# Antibody Fv substitutions against a Nonomuraea luciferase family protein

Target, a luciferase family protein from Nonomuraea: MASPQSASLERRASSLGQAVRHLQSWPSLTLIPTAAGAVFTSDGHEIVRLTGRSTARLHLTGPVIERLENALNACTHLDPESERGWVAISVETPLDLELFLALVSVAIKANDR

Starting Fv, with heavy (HC) and light (LC) chains each numbered sequentially: VH: QVQLQESGPGLVAPSQSLSITCTVSGFSLTSYGVNWVRQPPGKGLEWLGMIFEDGSTLYNSALKSRLSISKDNSKSQVFLKMNSLHTDDTARYYCARDNRGSMKYWGQGTTLTVSS VL: DIVLTQSPASLSASVGETVTITCRASGNIEFVFAWYQQKQGKSPQLLVYYADKLADGVPSRFSGSGSGTQYSLKINSLQPDDFGSYYCQHLDFPTWTFGGGTKLEIK

The two are predicted to dock like this:
Amino acid sequence: MASPQSASLERRASSLGQAVRHLQSWPSLTLIPTAAGAVFTSDGHEIVRLTGRSTARLHLTGPVIERLENALNACTHLDPESERGWVAISVETPLDLELFLALVSVAIKANDR
Amino acid sequence: QVQLQESGPGLVAPSQSLSITCTVSGFSLTSYGVNWVRQPPGKGLEWLGMIFEDGSTLYNSALKSRLSISKDNSKSQVFLKMNSLHTDDTARYYCARDNRGSMKYWGQGTTLTVSS
Amino acid sequence: DIVLTQSPASLSASVGETVTITCRASGNIEFVFAWYQQKQGKSPQLLVYYADKLADGVPSRFSGSGSGTQYSLKINSLQPDDFGSYYCQHLDFPTWTFGGGTKLEIK
């Protein structure tokens, strides 16, 4: 009775949940619930903002965004953010998850001074 | 050391209002949110709501129309108010500090009895 | 709203046995899943957070597992101090919900 399509739908429907589970395993990050969702911090710096939707916001910092401009512009799932140093990313597919986790690692290092 | 302590009226008549105070020490209410949880006699735990560091709130949807949570950061106090009490609101009421989306530190609870 | 269905509601076991308590969610849990122990007359105590991480001071004979809609708490080699009630809990914006509880009694 369990079908491959059923398992695939569960994985796609929980891509945000998989992202949260990955970040929860990272010792440098702390989850702080908010009324809108959650925030992950590293040494008190906000790194990831989650609103309970499929979109996450990453604190890459201005210098990192400038340095990675060409790669970021090639990503169709990254949007400009009104808050300086932040980008929004959609986390809906397994490929989105891989990109998201890579960028979180970049954001942690960028905020580590 | 992190501590939370609830205090309330003990006994209240039906249709009246409840006010319970959670006094905290060992941490700042500007750094951590606080949850309210109740437990009727012989029954399980029921989440009531939460107040966050920034003062925003979330409530159990079934009780939202009757609940209000507020705090005074300078006095290290969180307040739970509940209107239109029923006998079904008889329970032990706990406050608990949020810790990464879980409740690591709990008060001992205070019992509320709603009876004529 | 996600409902947590916890089973069994009560369980009798002997010291030294291994028991498993389960918690089924009516929808995927995306943020936080935790387990609590409550001994008679005491406040609840956190056992497991993030589905499978042990809280500080919790013995390694406790373990949590699961993802999506299915979660389990396993207690190996039961000790006298392990008897009491167990609750699962989730946070999935915008609510925090407990399961109905499992009472673990000495046989």

All structures and effects on binding were computed, and none was measured.

## The light-chain loops and CDR-H3

The first step, LC N28R in CDR-L1, was disfavored by the calculation. Asn28 had only grazed target Ala13 and Ser14, and the arginine variant could not be placed reliably. Such light contacts do not explain the loss. The starting design remained the template, the best design so far.

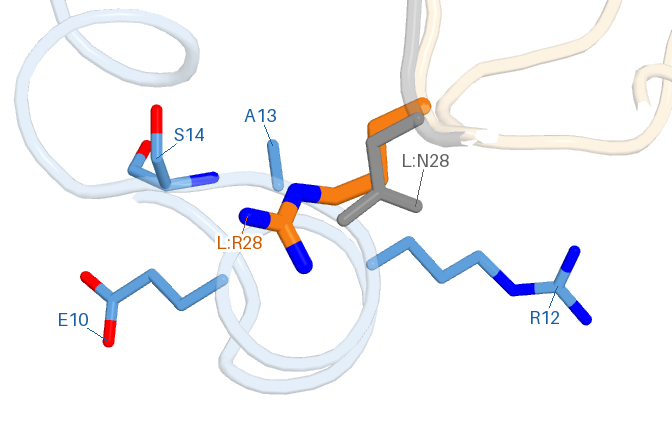
LC N28R, with the old side chain in gray, the new one in orange, and target Glu10, Arg12, Ala13 and Ser14 in blue. Each close-up shows one of several predicted models, with close polar atoms joined by dashes; the text goes by what most predictions agree on, which may be fewer bonds.

HC G101R, in CDR-H3, brought a large predicted loss and was dropped. Gly101 had just reached target Leu31 and Pro33, and with arginine no dependable complex emerged. There was probably too little room against this target strand for a long, charged side chain.

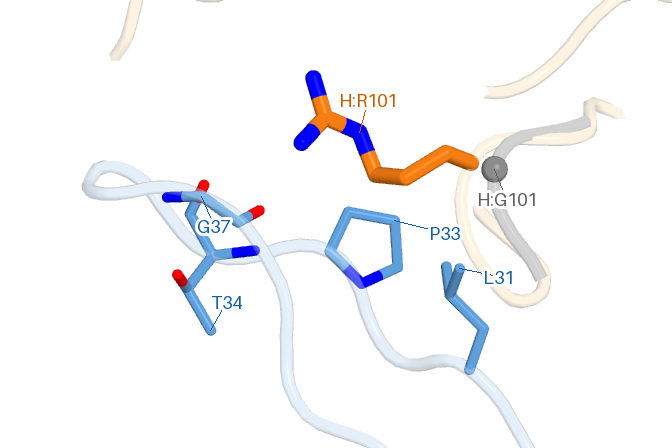
HC G101R laid onto the earlier design's pose, with target Leu31, Pro33, Thr34 and Gly37.

In CDR-L2, LC Y50L was disfavored and set aside. Tyr50 had rested against Gln24 on a target helix, whereas the variant's binding mode was uncertain. Leucine, shorter and without a flat ring or hydroxyl, may cover this polar side chain poorly.

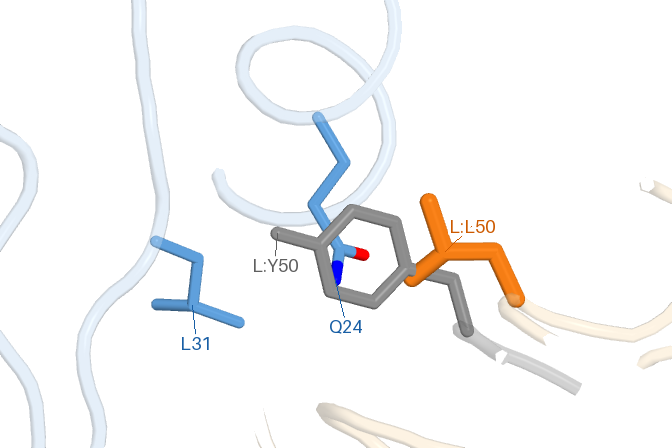
LC Y50L beside target Gln24 and Leu31.

The calculation strongly disfavored LC L91G in CDR-L3, so the leucine stayed. It had packed against target Pro33, and without it the model settled on no trustworthy arrangement. Glycine presumably left the nonpolar proline ring partly uncovered and may also have loosened the loop.

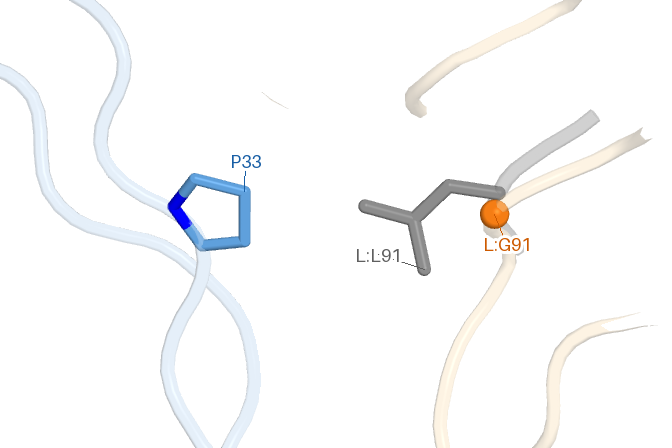
LC L91G next to target Pro33.

LC D52E, in CDR-L2, gave a predicted loss and was not kept. Asp52 had formed a salt bridge with target Arg21, while the glutamate variant had no well-defined placement. Since both residues carry the same charge, the extra methylene may have spoiled the geometry of the pair.

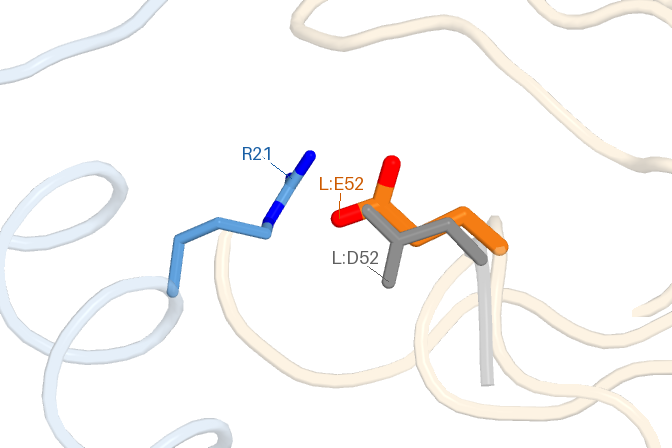
LC D52E with target Arg21.

A large predicted loss followed HC D98Y in CDR-H3, leaving the template as it was. Asp98 had lain against target Pro33, but the tyrosine's contacts could not be assigned with confidence. Aromatic rings often stack well on proline, so this one may have lacked space, or the loop may have needed the carboxylate.

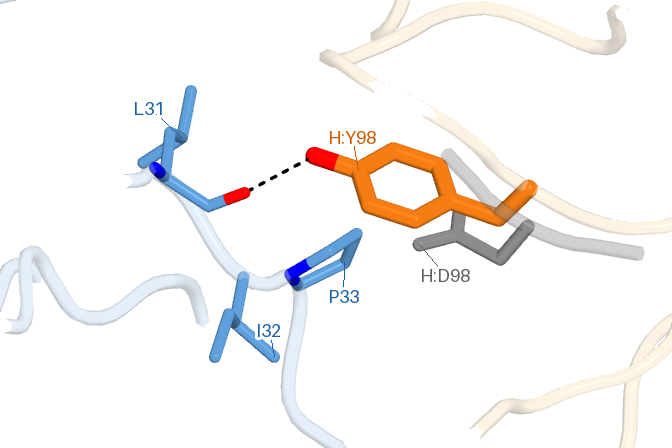
HC D98Y alongside target Leu31, Ile32 and Pro33.

LC F93P, in CDR-L3, was about neutral in the calculation and was not adopted. Proline lay against target Gly37 as phenylalanine had, and LC Asn28 gained a hydrogen bond to the backbone of target Arg12. In this template the aromatic ring apparently added little.

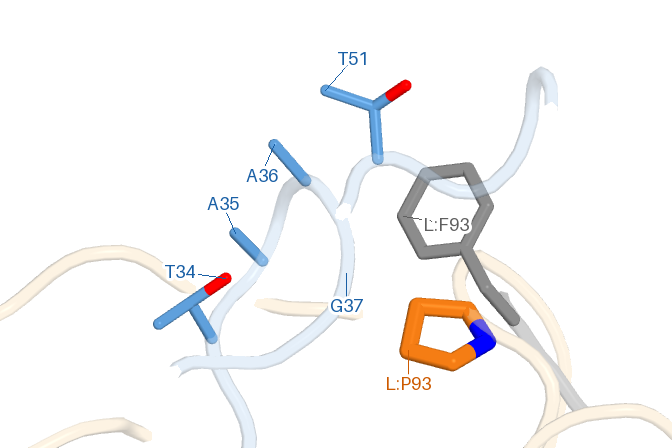
LC F93P with target Thr34 through Gly37 and Thr51.

LC F31L, in CDR-L1, produced a large predicted gain and became the template. Both residues hydrogen-bonded through their backbone to target Gln24 and packed against target Ala38, but leucine exchanged target Gly52 for Gly37 and Leu50.

Polar contacts also appeared elsewhere. Target Arg53 gained a hydrogen bond from the backbone of LC Asn28 and a salt bridge with LC Glu30, while LC Tyr50 hydrogen-bonded to the backbone of target Leu31. The smaller, branched side chain probably fitted this nonpolar patch better than a rigid ring, letting the surrounding loops settle against the target.

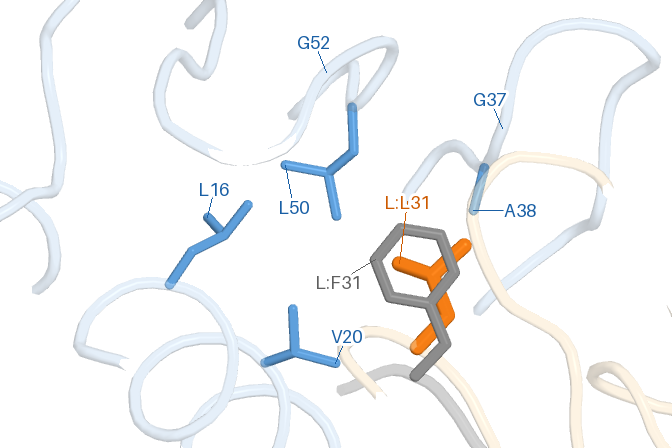
LC F31L among target Leu16, Val20, Gly37, Ala38, Leu50 and Gly52.

## CDR-L3 and the target's loops

On the new template, LC P94G was favored by the calculation and was carried forward with F31L. Pro94 had packed against target Ala36, whereas glycine merely brushed target Ala35. Reduced contact does not itself explain a gain. Releasing the proline's backbone constraint may have let CDR-L3 sit more comfortably.

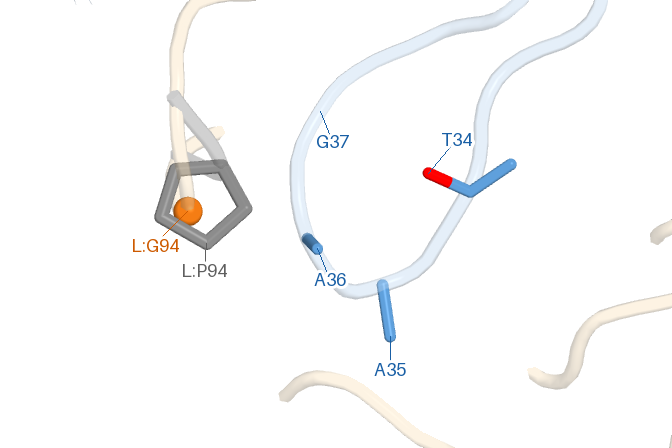
LC P94G beside the target loop from Thr34 to Gly37.

The neighboring substitution LC F93Y left the prediction essentially unchanged, and phenylalanine was retained. By now Phe93 lay against target Leu16, Gly37 and Leu50 through Arg53, a much broader surface than at the start. Tyrosine kept the latter stretch and hydrogen-bonded to the backbone of target Gly52, but gave up Leu16 and Gly37. LC Glu30 traded its hydrogen bond to the backbone of target Gly17 for packing, and LC Leu31 picked up target Leu50. These exchanges seem to have cancelled out.

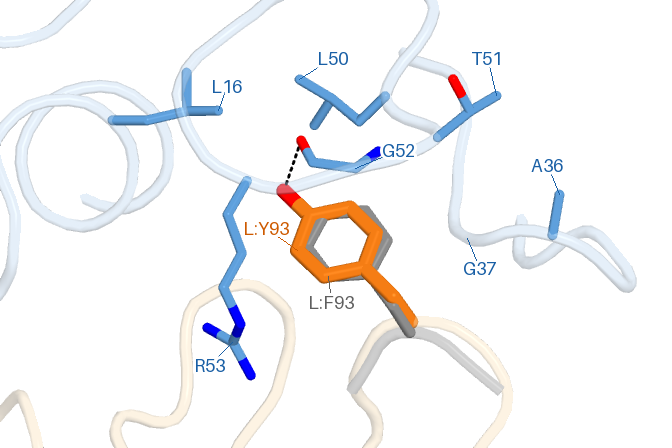
LC F93Y with target Leu16, Gly37 and Leu50 through Arg53.

## The heavy-chain loops along the target strand

HC G101M, in CDR-H3, registered as a predicted loss and was discarded. Where glycine had skimmed target Leu31 and Pro33, methionine packed against both, plus Ile32 and Ala38, and HC Met50 also reached target Pro33. However, HC Arg100 left target Thr30, and target Leu31 lost its packing with LC Val32 and its backbone hydrogen bond to LC Tyr50. The added bulk probably made its own contacts by displacing more useful ones.

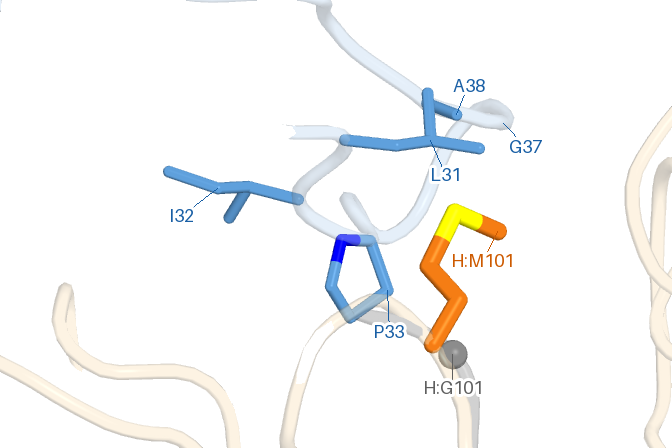
HC G101M with target Leu31, Ile32, Pro33, Gly37 and Ala38.

One position earlier, HC R100Y made no appreciable difference to the prediction, and the template stood. Tyrosine leaned on target Thr30 just as arginine had, suggesting that this contact did not depend on a positive charge.

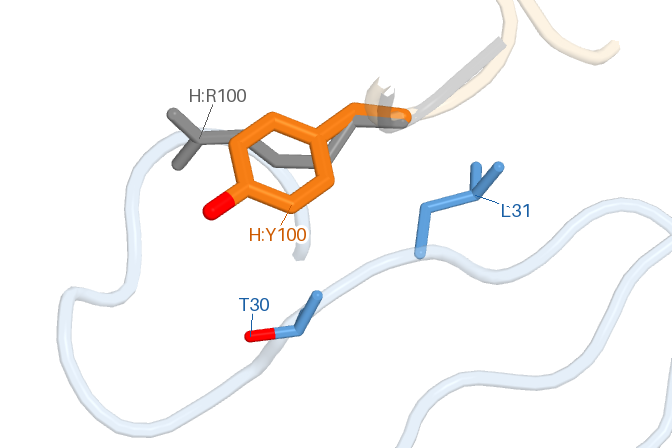
HC R100Y near target Thr30 and Leu31.

The calculation was indifferent to HC E53W in CDR-H2, which was not taken up. Glutamate and tryptophan each made only glancing contact with target Ile32 and Pro33. The position seems too peripheral for even a large ring to find useful packing.

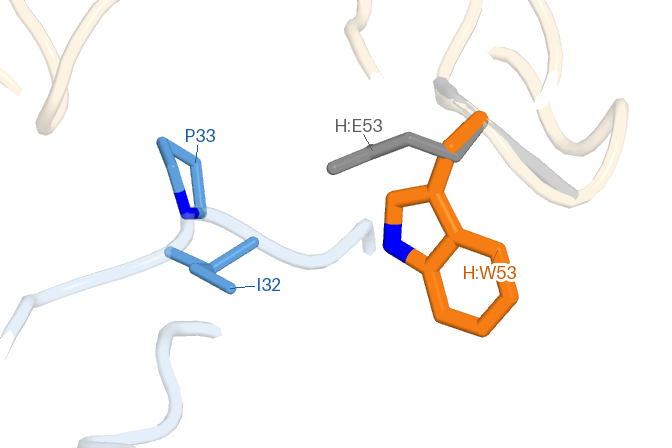
HC E53W near target Ile32 and Pro33.

HC F52D, in the same loop, was strongly disfavored and was dropped. Phe52 had spanned target Pro33, Thr34 and Ala35. Aspartate kept Thr34 and hydrogen-bonded to the backbone of Ala35, but no longer covered Pro33. HC Leu58 gained packing against target Ala35, and LC Leu31 shifted from target Gly37 to Val20. Target Leu31 again lost the LC Val32 packing and the LC Tyr50 hydrogen bond. A small, charged group apparently could not replace the ring's broad nonpolar face.

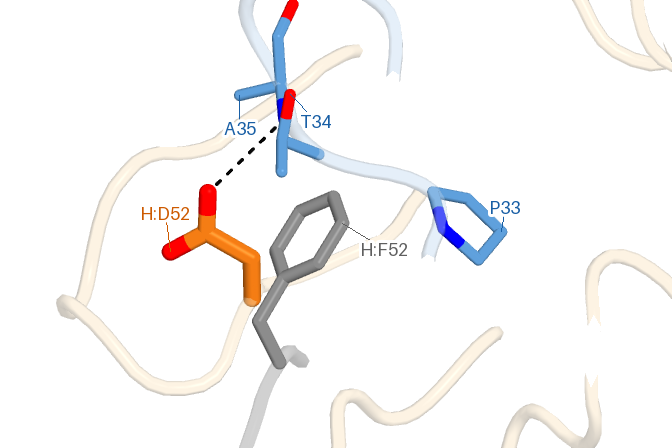
HC F52D with target Pro33, Thr34 and Ala35.

HC G101R, repeated on the template carrying LC F31L and P94G, again gave a large predicted loss and was not retained. Glycine's faint contact with target Leu31 and Pro33 gave way to a complex too uncertain to interpret. Together with methionine, this suggested a tight space, where charge may add to the cost of bulk.

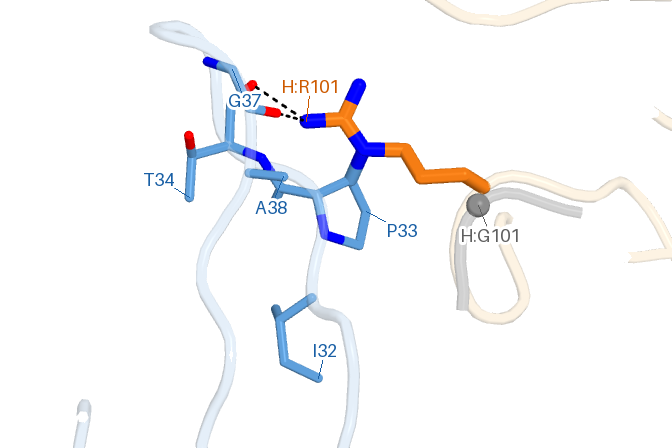
HC G101R with target Ile32, Pro33, Thr34, Gly37 and Ala38.

With HC R100M the prediction held roughly level, so arginine stayed. Methionine preserved the packing against target Thr30. Charged, aromatic and aliphatic side chains had all served about equally, as expected of an undemanding contact.

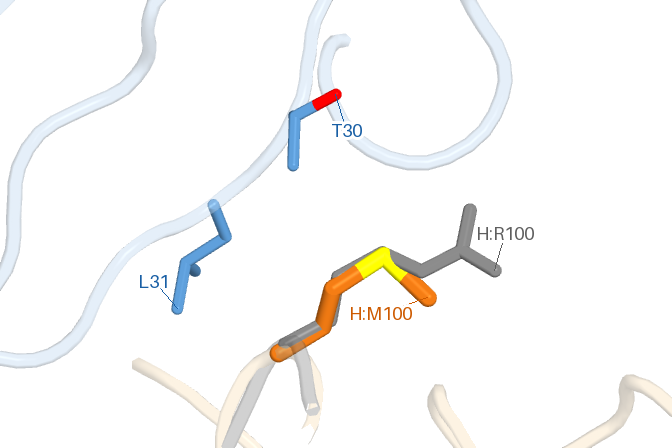
HC R100M beside target Thr30 and Leu31.

## The interface as a whole

The best design carried LC F31L and LC P94G. It showed a large predicted gain over the start, and its interface was modelled with confidence.

Final Fv: VH: QVQLQESGPGLVAPSQSLSITCTVSGFSLTSYGVNWVRQPPGKGLEWLGMIFEDGSTLYNSALKSRLSISKDNSKSQVFLKMNSLHTDDTARYYCARDNRGSMKYWGQGTTLTVSS VL: DIVLTQSPASLSASVGETVTITCRASGNIELVFAWYQQKQGKSPQLLVYYADKLADGVPSRFSGSGSGTQYSLKINSLQPDDFGSYYCQHLDFGTWTFGGGTKLEIK

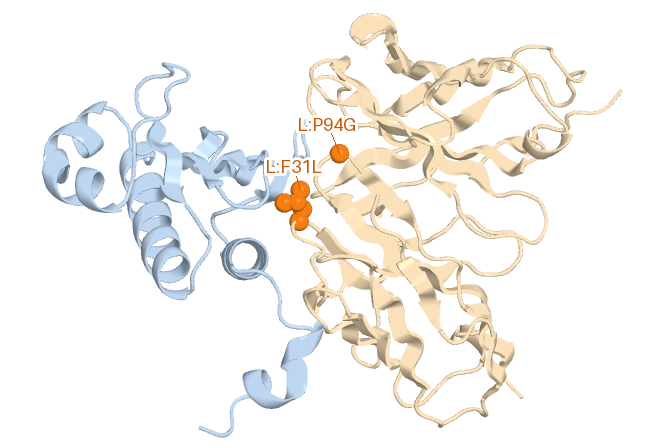
The final complex, with the target in pale blue, the binder in pale orange, and the LC F31L and P94G substitutions as orange spheres.

The predictions favor a binder that surrounds target Pro33 without crowding it. That means an aromatic ring at HC 52, a compact aspartate at HC 98, a nonpolar leucine at LC 91 and glycine at HC 101. LC Trp96 also met this proline but was never varied.

Along the target helix, they favor LC Tyr50 against target Gln24 and the short acidic LC Asp52 against target Arg21. Near target Gly37 and Ala38, they prefer leucine to phenylalanine at LC 31, with flexible glycine at LC 94. In the final model LC Phe93 packed broadly, with tyrosine an acceptable alternative. LC Glu30 and Asp92 formed salt bridges with target Arg53, although neither was tested by substitution.

HC 53 and HC 100 tolerated the changes tried, without predicted benefit. The calculations argue against bulk at HC 98 or HC 101, stripping nonpolar surface from HC 52 or LC 91, lengthening the acid at LC 52, leucine at LC 50 and arginine at LC 28. Overall, they appear to favor side chains that fit while leaving their neighbors' contacts intact.